# Single-residue replacements in a minibinder against an ACT domain-containing protein

The target was an ACT domain-containing protein from Acidobacteriota.

Target sequence: MVSVFGVDHPGIVAGVSQILADAGCSIIDINQTVVQGKFAMVIIADMTRARESASALKERFRTEGERLGVRIYAQREDLFNAMHRI

Starting binder sequence: SRYRNRRFSNPAFKAKYDEAADRAEALARRLRRQGRAEAADDALRFLDEASDFPEEEALARALEVITYLKYLN

Folding the sequences together gives this model.
Amino acid sequence: MVSVFGVDHPGIVAGVSQILADAGCSIIDINQTVVQGKFAMVIIADMTRARESASALKERFRTEGERLGVRIYAQREDLFNAMHRI
Amino acid sequence: SRYRNRRFSNPAFKAKYDEAADRAEALARRLRRQGRAEAADDALRFLDEASDFPEEEALARALEVITYLKYLN
């Protein structure tokens, strides 16, 4: 699961999608919204054919977030559930 | 539920957040009908946690809950 949040501008979706495509990941689902210039998006990606490690992908998303001026982070869906139970 | 009583200073964010909450509840009801009540309860708890963030961030966190619930269904 990849989450994106920040000031809306062109190229956010393209940048995130390019990283996933380069890693060989398919997008399963996207939900997004824009409210008064703020952008929020969540992507579920299929990583079964990924050719990059999870840690490498997380670093690429961190760097891309800095370039785009938005917050990007990635986490496993089962870890998302466990992390928020406490 | 805490997420329904969360205050918003910007009504546009409140409107989008309420839409997200409505959708999350519908998806959680579907999980319960499938016998997956624990996952449904966890997702609605995550929505309560999302309501604790600043209002702009709270919407992004609510989208995480919806996206996860859609994936489970």

All structures and changes in binding described here were computed predictions, not measurements.

## K70E

With K70E, the binder was predicted to perform like the starting design, which served as the baseline. In binder helix 3, K70 had formed a salt bridge with target D29 and a hydrogen bond to target N31. Glutamate kept the hydrogen bond and lay against D29 despite their like charges. Tolerance of this charge reversal suggested that the salt bridge contributed little. The baseline kept K70.

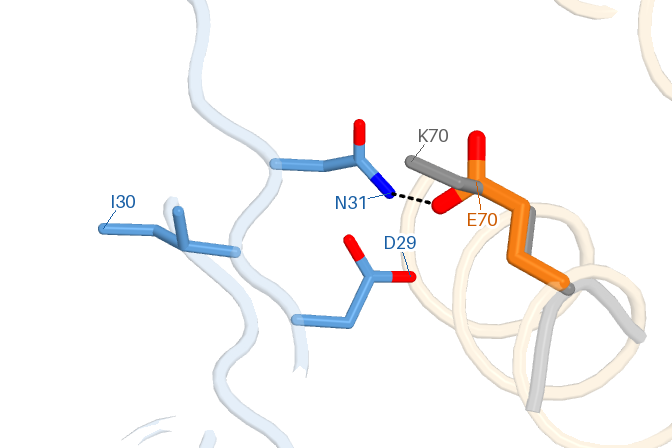
K70E beside target D29, I30 and N31, with the old side chain in gray, the new one in orange and target residues in blue. Only one of the repeated predictions is pictured each time, with dashes for its possible hydrogen bonds; only those that persist from model to model count as bonds in the text.

## A12F

The predictions indicated that A12F probably made no real difference to affinity. At this position in binder helix 1, alanine and phenylalanine both rested against Q36 in a target loop. Binder F13 gained contact with Q36 and binder R23 a hydrogen bond to target N31, while binder N10 lost its hydrogen bond to Q36. The larger ring itself reached no new partner, and the replacement was not retained.

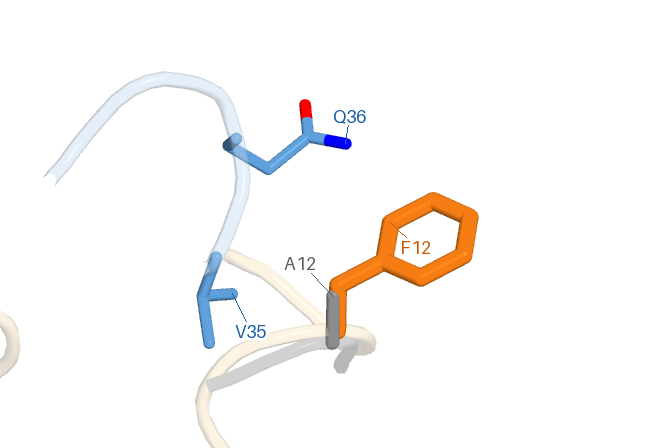
A12F shown with target V35 and Q36.

## E49Q

The modelled grip of the E49Q mutant was no tighter or looser than that of the baseline. In binder helix 2, E49 had lain against target H84. Glutamine preserved this contact and added a hydrogen bond to the H84 backbone. Exchanging the negative charge for that bond apparently brought no net benefit, and E49 stayed.

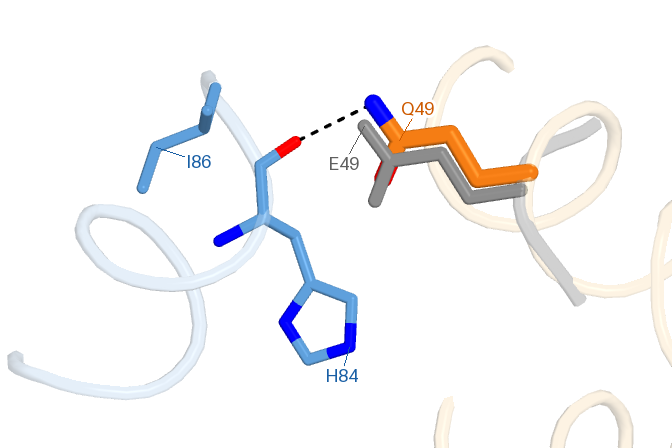
E49Q shown with target H84 and I86.

## E64M

On assessment, the E64M mutant was predicted to underperform the baseline. From binder helix 3, E64 had contacted target M1, S3, V42 and F80 and formed hydrogen bonds to target S3 and Y73. The mutant could not be placed reliably on the target, so its contacts were unknown. Methionine's inability to reproduce the carboxylate's hydrogen bonds was a plausible cause. Glutamate was kept.

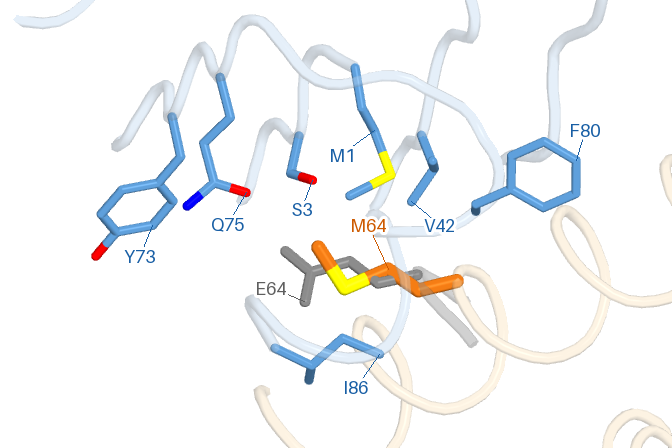
E64M shown with target residues including M1, S3, V42, Y73 and F80.

## A60I

For A60I, the calculations pointed to a large gain in affinity. In binder helix 3, A60 had touched target F5, whereas isoleucine settled against S3 and A40 on the target's strands. Its branched, nonpolar side chain probably filled space that a methyl group had left open.

Contacts from binder helix 2 also shifted: D42 reached target F80, and F46 exchanged target H84 for L79 and M83. The benefit may therefore have included a better seating of the binder as a whole. This mutant became the baseline.

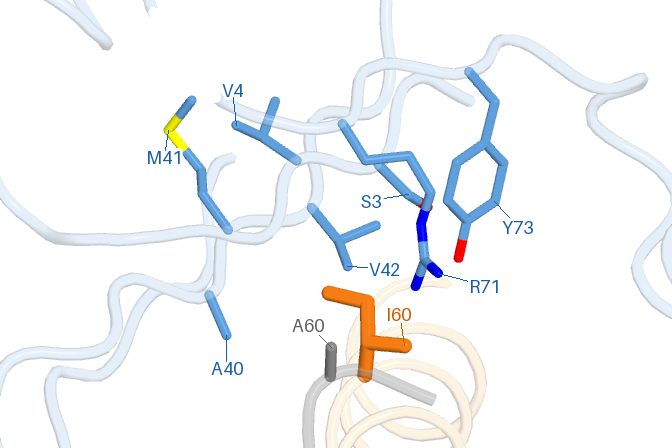
A60I shown with target residues including S3, A40 and V42.

## E56W

The E56W mutant was predicted to hold the target more loosely than the new baseline. In binder helix 3, E56 had lain against target F5 and formed a salt bridge with target K38. Tryptophan kept the F5 contact but could not pair with lysine in the same way, and the neighbouring salt bridge between binder E57 and target R71 also disappeared. The added aromatic surface apparently failed to compensate, and the replacement was dropped.

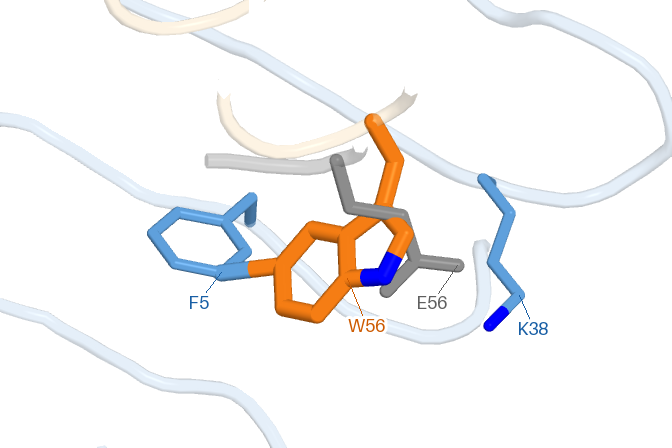
E56W shown with target F5 and K38.

## Y71M

With Y71M, the binder's computed performance fell below the baseline. Near the end of binder helix 3, Y71 had spanned target strand residues I28 and I44, whereas methionine reached only I44. A broad, rigid ring probably covered this nonpolar patch better than a narrow, flexible chain. Tyrosine was retained.

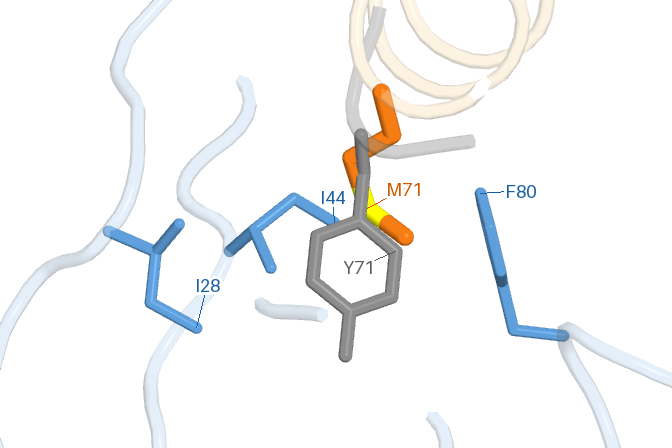
Y71M shown with target I28, I44 and F80.

## E64D

The likely result of E64D, according to the predictions, was a large loss in affinity. In the baseline carrying A60I, binder E64 contacted target M1, V42 and L79 and formed hydrogen bonds to target S3, Y73 and Q75. No dependable bound arrangement emerged for the mutant. Because aspartate has the same charge but is one methylene shorter, the result suggested that the carboxylate needed glutamate's reach to meet its partners. The baseline was unchanged.

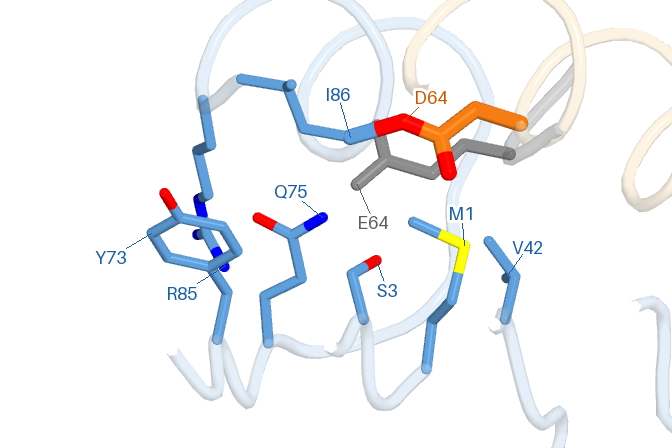
E64D shown with target residues including S3, Y73 and Q75.

## T67N

The predicted grip of the T67N mutant was far looser than that of the baseline. In binder helix 3, T67 had combined a hydrogen bond to target N31 with packing against target V42 and I44, a mixed surface suited to its hydroxyl and methyl groups. Asparagine can form hydrogen bonds but lacks the methyl group, and may have fitted the nonpolar residues poorly. The mutant complex was too uncertain to confirm this, and T67 was kept.

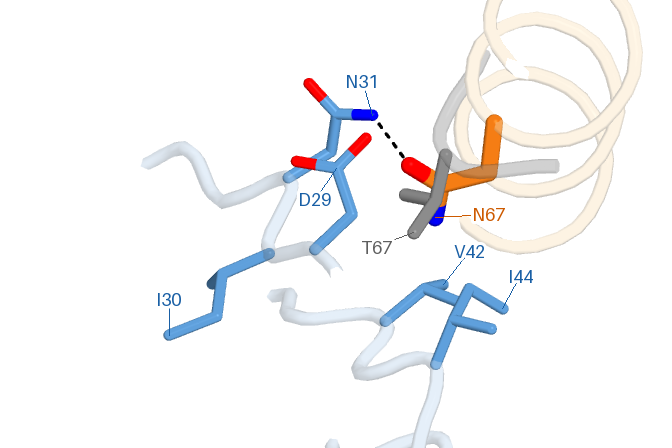
T67N shown with target residues including N31, V42 and I44.

## E64S

When E64S was assessed, the binder was predicted to underperform the baseline by a wide margin. Serine only grazed target M1, S3, V42 and L79, and glutamate's hydrogen bonds to target S3, Y73 and Q75 were gone. Binder E57 also lost its salt bridge to target R71, and binder Y68 its contact with target E77. Although polar, serine appeared too short to engage this site, and it was not adopted.

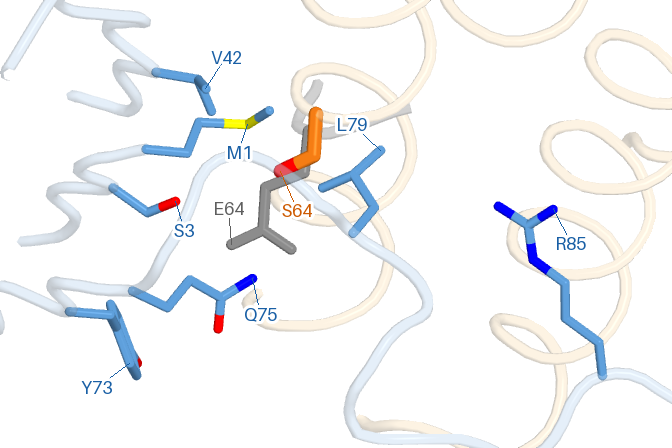
E64S shown with target residues including M1, S3, V42, Y73 and Q75.

## E64L

The modelling indicated that E64L probably caused a large loss in affinity. Leucine contacted target M83 and I86 in place of glutamate's partners, forming no hydrogen bonds to target S3, Y73 or Q75. Among other shifts, binder D42 and F46 lost contact with target F80 and L79, respectively, and the salt bridge from binder E57 to target R71 broke.

Together with the methionine, aspartate and serine mutants, this suggested that the position required both length and a hydrogen-bonding tip. E64 remained in the baseline.

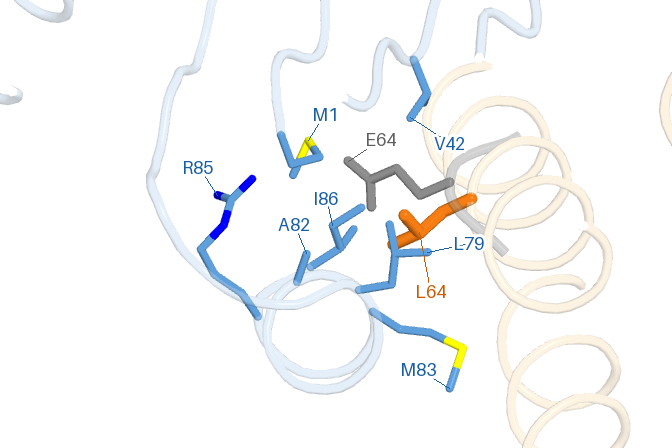
E64L shown with target residues including M1, V42, L79, M83 and I86.

## D42F

The D42F mutant had a looser computed hold on the target than the baseline. In binder helix 2, D42 had rested against target F80. Phenylalanine instead met target M83 and H84, while binder Y68 lost contact with target E77. The bulky ring may have disturbed the fit against this helical part of the target, and it was not carried forward.

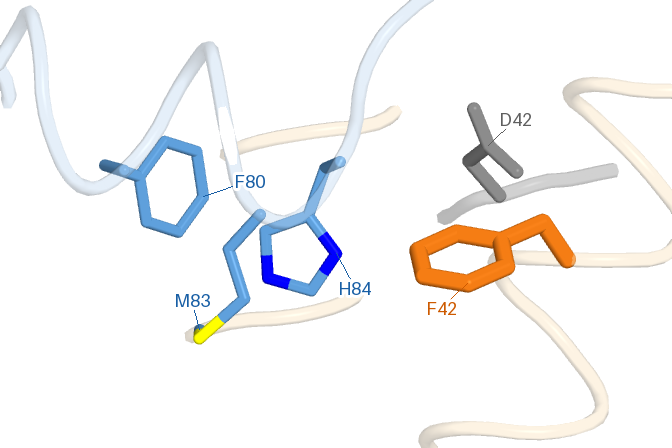
D42F shown with target F80, M83 and H84.

## D42P

With D42P, the binder was expected to perform worse than the baseline. Proline made only marginal contact with target F80, the partner of the original aspartate. Binder V65 gained contact with F80, but binder Y68 lost target L79. Proline lacks a backbone amide hydrogen and may have distorted helix 2. Neither replacement at position 42 had preserved its packing against F80, and aspartate stayed.

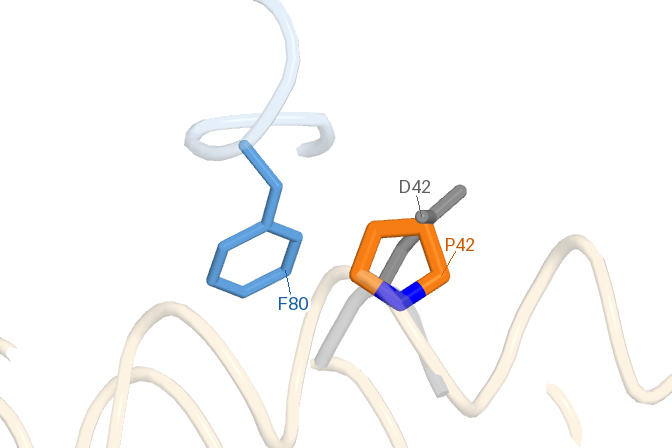
D42P shown with target F80.

## I66M

For I66M, the predictions suggested a probable gain in affinity. In binder helix 3, I66 had scarcely reached target N31, whereas methionine lay against it. The longer, unbranched side chain presumably closed the gap, and methionine also generally suits helices well. Elsewhere, binder I60 shifted from target S3 to F5, and binder Y68 lost contact with target L79. I66M joined A60I in the baseline.

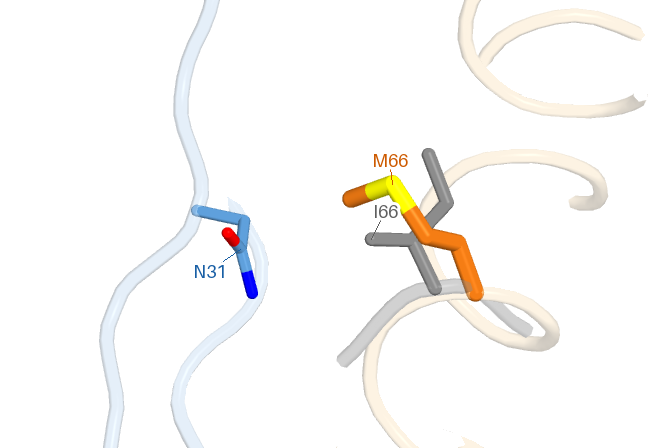
I66M shown with target N31.

## F46Y

The modelled grip of the F46Y mutant was looser than that of the updated baseline. In binder helix 2, F46 had sat against target F80 and M83. Tyrosine kept F80 but exchanged M83 for target L79, and binder I60 moved from target F5 back to S3. The added hydroxyl may have been awkward to accommodate among these nonpolar side chains. Phenylalanine was retained.

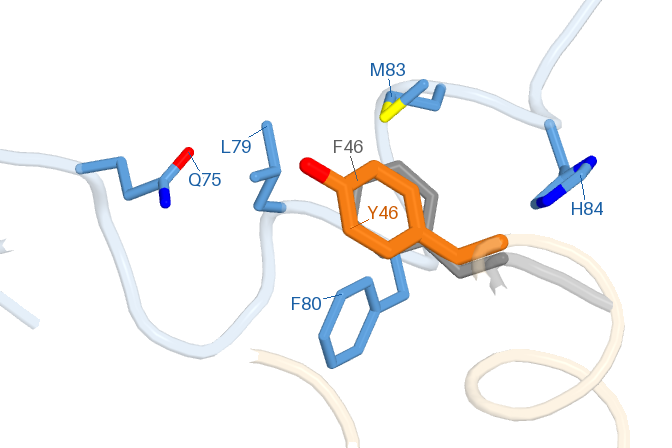
F46Y shown with target residues including L79, F80 and M83.

## A20F

On assessment, the A20F mutant was predicted to outperform the baseline. In binder helix 1, A20 had made no consistent contact with the target, whereas phenylalanine reached T33 on a target strand. Binder L63 also gained contacts with target N31, M41 and V42. The ring probably extended the buried surface and helped helix 3 settle against the strands. The replacement was carried forward.

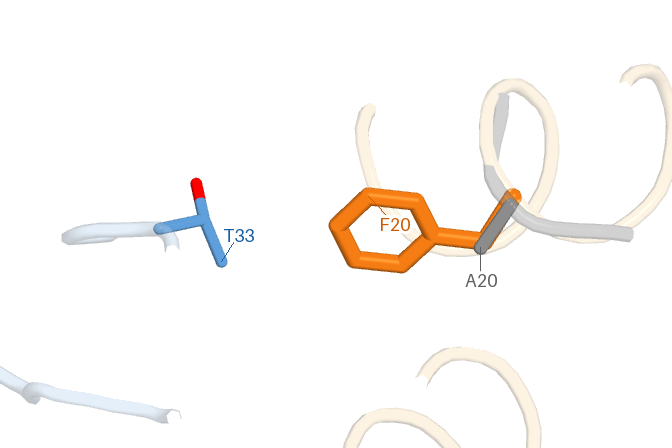
A20F shown with target T33.

## A20F+I66M+A60I

The best design of the series combined these three replacements and was predicted to bind far better than the starting design, with a confidently modelled interface.

Final binder sequence: SRYRNRRFSNPAFKAKYDEFADRAEALARRLRRQGRAEAADDALRFLDEASDFPEEEALIRALEVMTYLKYLN

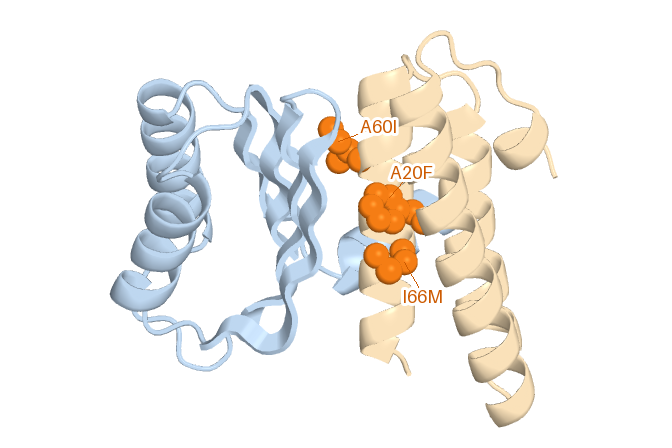
The whole final complex, with the target in pale blue, the binder in pale orange and the side chains of A20F+A60I+I66M as orange spheres.

Overall, the predictions favored an interface carried by binder helix 3 against the target's strands. Position 64 called for glutamate, which reached target S3, Y73 and Q75, and position 67 for threonine, which joined a hydrogen bond to target N31 with packing on target V42 and I44. Around these, the predictions favored nonpolar side chains large enough to close apparent gaps: isoleucine at 60, against target F5 in the final model, methionine at 66 against target N31, and phenylalanine at 20 against target T33. They also favored keeping binder Y71 over target I28 and I44, binder F46 against target F80 and M83, binder E56 paired with target K38, and aspartate at binder position 42.

The replacements to avoid, on these predictions, were shorter or nonpolar residues at binder position 64, asparagine at 67, tryptophan at 56, methionine at 71, tyrosine at 46, and phenylalanine or proline at 42. Positions 12, 49 and 70 each tolerated the one replacement tried, without benefit. Added bulk or reach appeared to help where the original side chain fell short of the target surface, and to hurt where it displaced a well-matched contact.